Designing a minibinder for D-dopachrome decarboxylase

The target is D-dopachrome decarboxylase from Dermanyssoidea.

Target sequence: MPLCVLRTNLRHSAFGEDFHRLFSKCVADALNKPHEKVTVVLENEANMSRGGSKESTVWLTIESVGVFSAEKNKQISQTLRAHLRNLILVPENRVVITLRDLPKDELV

Starting binder: SLEDELFRRVAELTRKVMRRLEKNGYGKAGERVYDAGIALNDDPDAVDEMIRLVEELAERYPEAREEAEELLRVLRAYREARAQ

Modelled complex:
Amino acid sequence: MPLCVLRTNLRHSAFGEDFHRLFSKCVADALNKPHEKVTVVLENEANMSRGGSKESTVWLTIESVGVFSAEKNKQISQTLRAHLRNLILVPENRVVITLRDLPKDELV
Amino acid sequence: SLEDELFRRVAELTRKVMRRLEKNGYGKAGERVYDAGIALNDDPDAVDEMIRLVEELAERYPEAREEAEELLRVLRAYREARAQ
Repeated sequence: MPLCVLRTNLRHSAFGEDFHRLFSKCVADALNKPHEKVTVVLENEANMSRGGSKESTVWLTIESVGVFSAEKNKQISQTLRAHLRNLILVPENRVVITLRDLPKDELV
Repeated sequence: SLEDELFRRVAELTRKVMRRLEKNGYGKAGERVYDAGIALNDDPDAVDEMIRLVEELAERYPEAREEAEELLRVLRAYREARAQ
């Protein structure tokens, strides 16, 4: 079950009305997981910065069981970044993605 | 709000113009419009500069003209809504 938190200082109007549906599908595709098992939290209008700048920034955290590893994470990140480019306007160098493999017994 | 609704449409149309340009082999022009959209996120006063860019793109690239003209209409409405 992928658990996604997208944190951003972008305003709510920077996101299309279908963002949750489209992004959930993108995550499901990138992780090869069922769409109905993807949970997404969008935290927009956050008071955040990167490198001391409050310019547009995204911090995406994904936790999931059995999909993340050093070998897989580069491709997963590239796929997620390609999807994000089609969904929001943000500089690529201000997108931070953290991928956390969950032990099976921690997802209850 | 009208301003928020217009900005949402601006953001959607900006990505649509970018994709149309990229699909037709104009990757650099696609990057220019995407970067202009990013600038508008950070500075609403960038709207005049973006309008000038999109006018150029509509004239230069027939393959994206329909989408660019729609974006121009919404950008101008957005600018007007902000001036209120």

All structures and binding outcomes here are computed predictions, and none comes from an assay.

Q: What happens if we swap arginine 8 to leucine, in the binder's first helix?

A: The swap is predicted to weaken binding. Arg8 lies against the target's Ser13 and Gly16 and hydrogen bonds to the backbone of Phe15. Leucine keeps only the Gly16 contact, which suggests that this spot suits a long side chain with a polar tip.

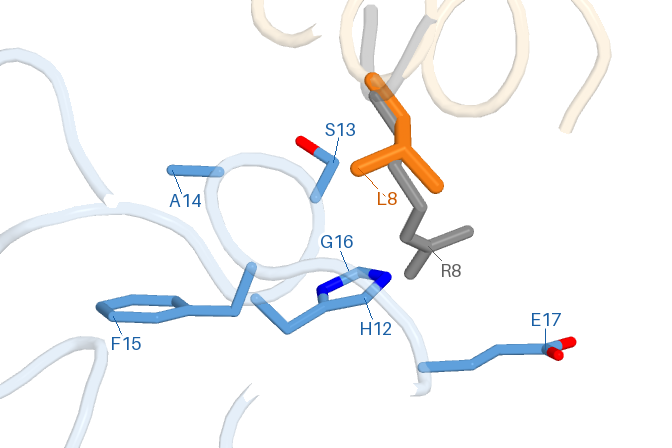
Arginine 8 to leucine near target Ser13, Phe15 and Gly16, with the old side chain gray, the new one orange and target residues blue. Each close-up shows one of several predicted models, with close polar atoms joined by dashes; only those that persist from model to model count as bonds in the text.

Q: How does tyrosine 34 to leucine fare, in the second helix?

A: Predicted binding weakens. Both side chains rest on the target's Arg85 and Leu89, but only tyrosine hydrogen bonds to the backbone of Ile88 and Val90. Salt bridges appear elsewhere, yet they apparently cannot make up for the missing hydroxyl and ring.

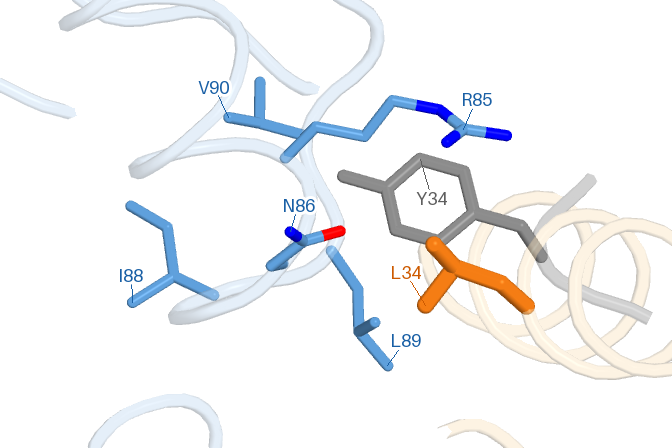
Tyrosine 34 to leucine, with target Arg85, Ile88, Leu89 and Val90.

Q: What about reversing a charge in the first helix, arginine 19 to glutamate?

A: This variant is predicted to weaken binding. Arg19 only grazes the target's Asn86, and glutamate finds no steady partner. The cost may be indirect, since binder residues Arg15, Met18 and Tyr34 each give up a contact nearby.

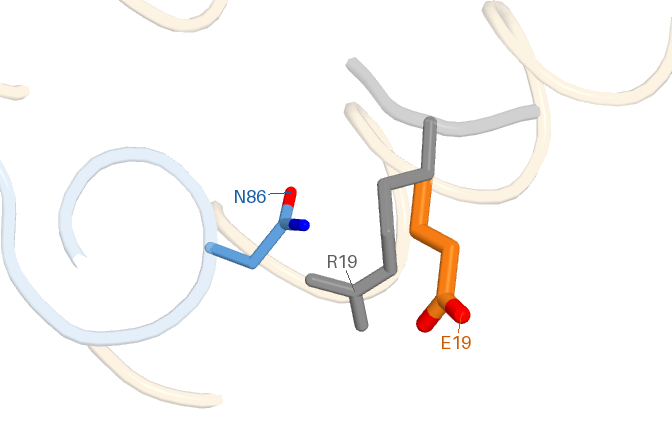
Arginine 19 to glutamate, with target Asn86.

Q: What does phenylalanine 7 to aspartate do, in the first helix?

A: Predicted binding stays about the same, so the starting design remains the incumbent. The ring packs against the target's Arg11, Ser13 and Ala14, whereas aspartate forms a salt bridge with Arg11 and a hydrogen bond to Ser13. These polar gains may offset the lost packing and the contacts that the binder's Asn41 drops.

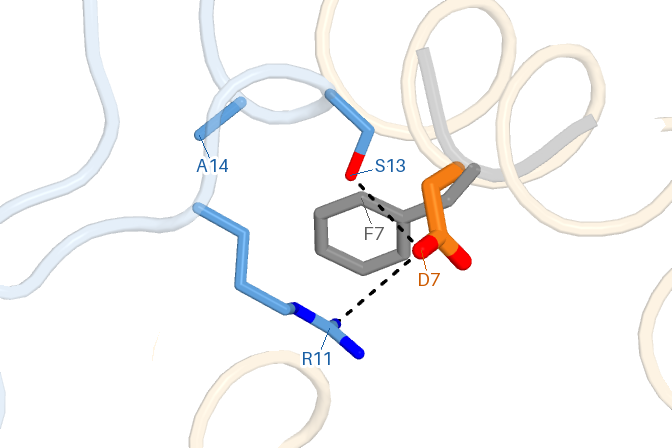
Phenylalanine 7 to aspartate, with target Arg11, Ser13 and Ala14.

Q: And arginine 15 to valine, midway along the first helix?

A: The swap is predicted to strengthen binding, and this variant becomes the incumbent. Arg15 stretches along the target from Asn86 to Leu89, hydrogen bonding to the backbone of Asn86 and Leu87. Valine touches only Asn86. The contacts alone do not explain the gain, though a compact side chain may let the helix settle more comfortably.

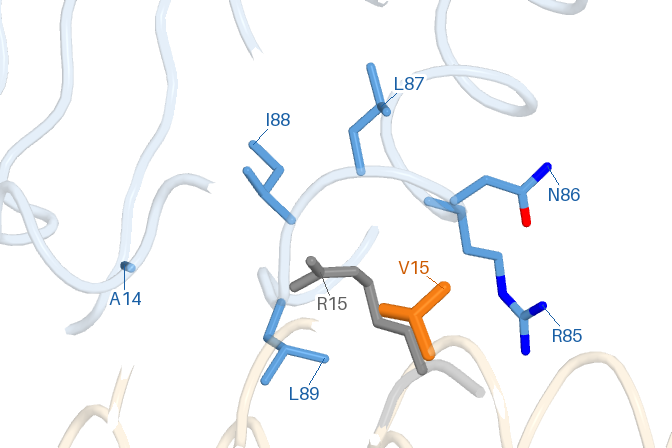
Arginine 15 to valine, with target Asn86, Leu87, Ile88 and Leu89.

Q: One helical turn along, what comes of methionine 18 to arginine?

A: Predicted binding strengthens, making this the new incumbent. Methionine simply leans on the target's Arg85. Arginine keeps that packing and adds hydrogen bonds to the Arg85 backbone and to Asn86, while the binder's Ala11 comes to rest on target Leu89. These gains seem to outweigh having like charges close together and losing the salt bridge from binder Glu22 to Arg85.

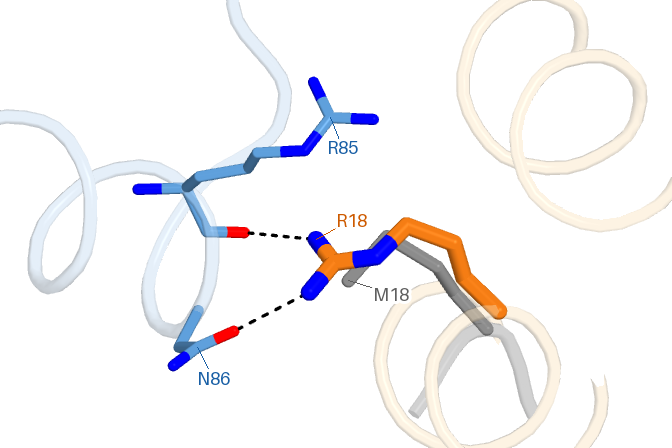
Methionine 18 to arginine, with target Arg85 and Asn86.

Q: How about aspartate 4 to histidine, near the start of the first helix?

A: Weaker binding is predicted. Asp4 sits against the target's Ser13, which histidine hardly reaches. The ring may fit this edge poorly, and it also removes a negative charge of the kind that often stabilizes a helix's first turn.

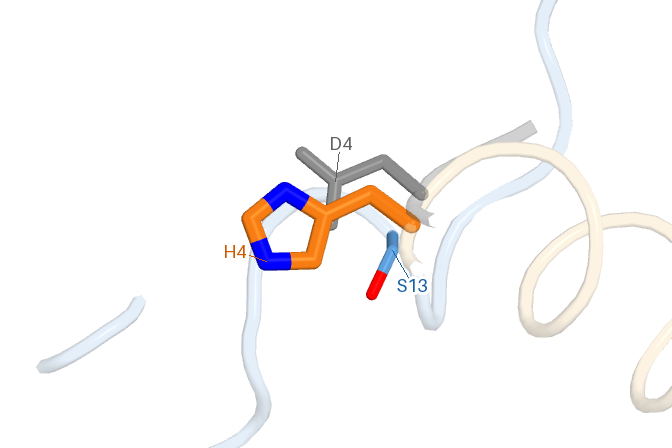
Aspartate 4 to histidine, with target Ser13.

Q: What is the effect of phenylalanine 7 to methionine?

A: It is predicted to weaken binding. In the incumbent, Phe7 covers the target's Ser13 and Ala14, while methionine just brushes Ser13. The binder's Asn41 also slips off target Leu10. Methionine seems to give up the ring's packing without the polar compensation that aspartate offered.

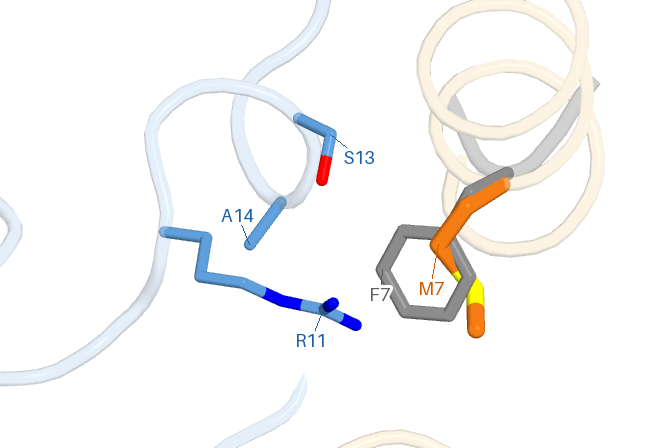
Phenylalanine 7 to methionine, with target Arg11, Ser13 and Ala14.

Q: Does arginine 19 to methionine make a difference?

A: Predicted binding is essentially unchanged, and the incumbent stays. Arg19 now packs against the target's Asn86, and methionine does the same. Together with the glutamate variant, this suggests that a positive charge is optional here but a negative one is unwelcome.

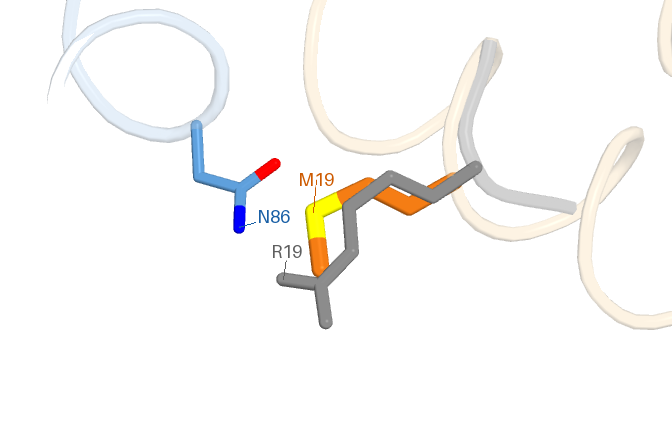
Arginine 19 to methionine, with target Asn86.

Q: What follows from valine 15 to tyrosine?

A: This swap is predicted to weaken binding sharply. Where valine meets only the target's Asn86, tyrosine spreads from Asn86 to Leu89 and hydrogen bonds to the backbone of Leu87 and Ile88. However, the binder's Thr14 loses touch with target Leu89, so the bulky ring may be disturbing how the helix sits.

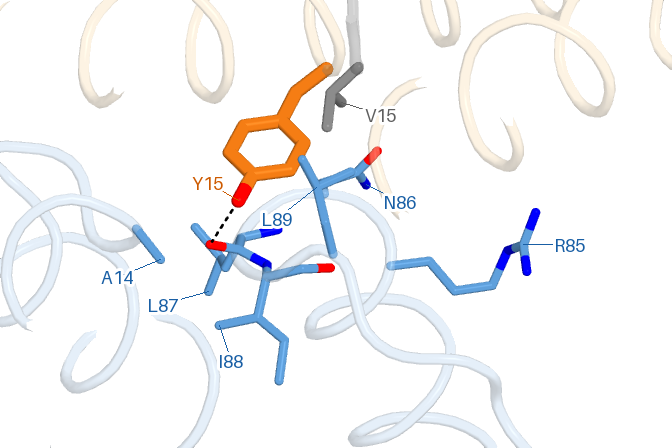
Valine 15 to tyrosine, with target Asn86, Leu87, Ile88 and Leu89.

Q: And valine 15 to arginine, which restores the starting residue?

A: The reversal is predicted to weaken binding. Arginine regains its hydrogen bonds to the backbone of target Asn86 and Leu87. Meanwhile the binder's Arg8 loses packing on target Phe15 and Glu17, and its Ala11 leaves target Leu89. As with tyrosine, a large side chain here appears to make its contacts at its neighbors' expense.

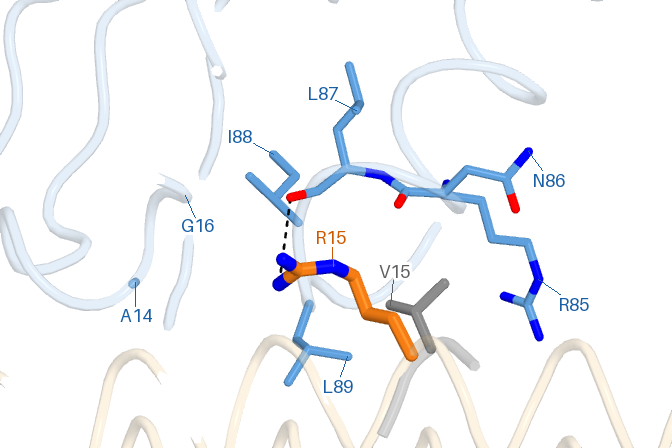
Valine 15 to arginine, with target Asn86, Leu87, Ile88 and Leu89.

Q: How does arginine 18 to glutamine turn out?

A: Predicted binding is much weaker. Glutamine scarcely meets the target's Arg85 and makes neither of arginine's hydrogen bonds, to the Arg85 backbone or to Asn86. Binder Ala11 also parts from target Leu89. Being polar seems insufficient here, probably because glutamine lacks the reach.

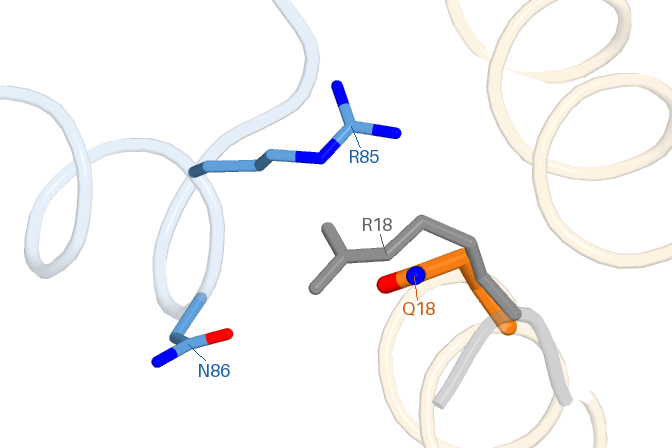
Arginine 18 to glutamine, with target Arg85 and Asn86.

Q: In the second helix, what does isoleucine 38 to leucine bring?

A: The variant is predicted to weaken binding. Both isomers pack on the target's Leu89, Val90 and Pro91, so their own contacts offer no explanation. Their different branching may shift the first helix, where Glu12 and Val15 gain contacts but Arg8 and Ala11 lose some, and Arg18 drops its hydrogen bond to the backbone of target Arg85.

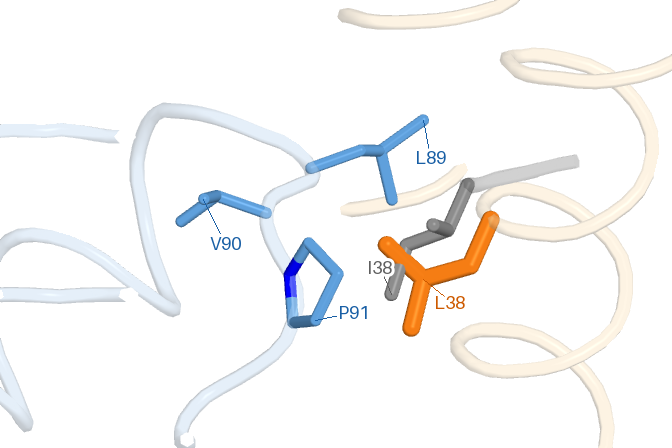
Isoleucine 38 to leucine, with target Leu89, Val90 and Pro91.

Q: Further along that helix, what about asparagine 41 to glutamine?

A: The swap is predicted to strengthen binding, and the variant takes over as incumbent. Like asparagine, glutamine packs on the target's Leu10 and hydrogen bonds to the backbone of Leu89. It also forms a hydrogen bond to Ser56, which its extra methylene probably brings within range. That seems to be worth more than the contact lost between binder Phe7 and target Ala14.

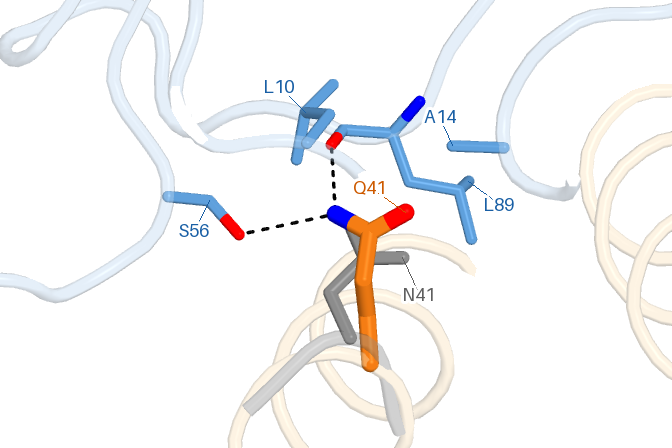
Asparagine 41 to glutamine, with target Leu10, Ser56 and Leu89.

Q: With Gln41 in the binder, how does arginine 19 to methionine fare?

A: Once more, predicted binding holds about level, and the incumbent keeps its arginine. Either side chain lies against the target's Asn86, a contact that a long hydrocarbon stretch can presumably supply without any charge.

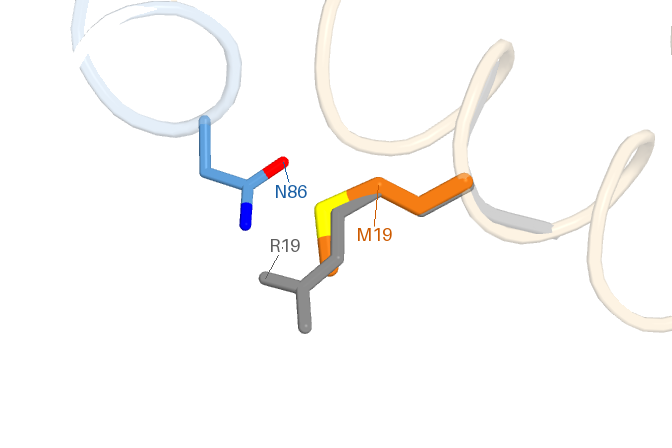
Arginine 19 to methionine, with target Asn86.

Q: What happens with arginine 18 to tyrosine?

A: Binding is predicted to weaken. Tyrosine packs on the target's Arg85 and hydrogen bonds to it, but the bonds to the Arg85 backbone and Asn86 are gone, as is binder Ala11's contact with target Leu89. Of the residues tried here, only arginine ties Arg85 and Asn86 together, which may account for its lead.

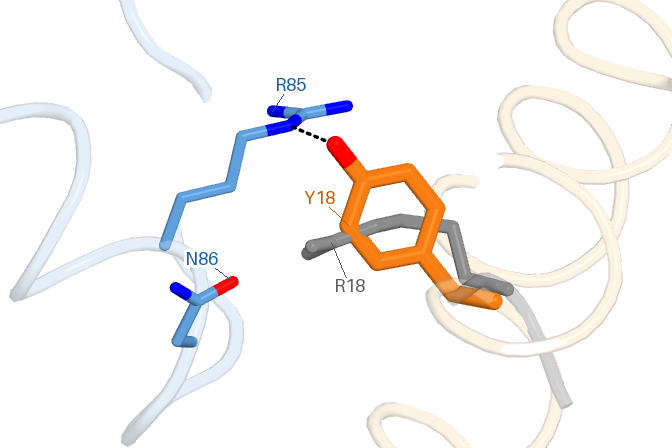
Arginine 18 to tyrosine, with target Arg85 and Asn86.

Q: What about glutamate 31 to aspartate, in the second helix?

A: Predicted binding shows no clear change, so the swap is not kept. Glu31 makes only glancing contact with the target's Arg85, while aspartate forms a salt bridge with it. Salt bridges exposed to water often add little, which may be the case here.

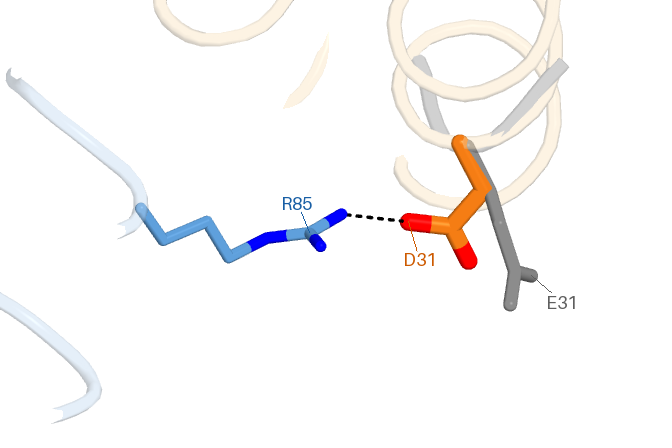
Glutamate 31 to aspartate, with target Arg85.

The best design overall carries three swaps: arginine 15 to valine, methionine 18 to arginine and asparagine 41 to glutamine. It is predicted to bind far more strongly than the starting design, and its interface is modelled with confidence.

Final binder: SLEDELFRRVAELTVKVRRRLEKNGYGKAGERVYDAGIALQDDPDAVDEMIRLVEELAERYPEAREEAEELLRVLRAYREARAQ

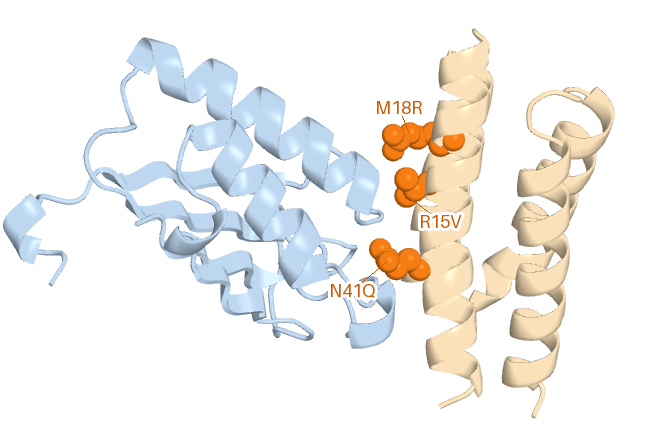
The whole final complex, with the target pale blue, the binder pale orange and the side chains that differ from the start as orange spheres.

The predictions favor a binder that surrounds the target's Leu89 with packing and hydrogen bonds to the nearby backbone. On the binder's second helix, that means tyrosine at 34 for its ring and hydroxyl, isoleucine at 38 for its shape, and glutamine at 41 to link target Leu89 and Ser56. Binder Asp42 also bonds to Ser56, though it was never varied.

On the first helix, they favor arginine at 18 to span target Arg85 and Asn86, and a compact valine at 15, which seems to leave binder Ala11 and Thr14 free to meet target Leu89. Arginine at 8 holds the backbone of target Phe15, with aspartate at 4 and phenylalanine at 7 resting on target Ser13. There is some latitude, since aspartate at 7, methionine at 19 and aspartate at 31 each leave predicted binding about level where tried.

The predictions disfavor bulky residues at binder position 15, glutamine or tyrosine at 18, glutamate at 19, histidine at 4, methionine at 7, and leucine at 8, 34 or 38. An added contact seems most useful when it leaves the surrounding packing largely in place.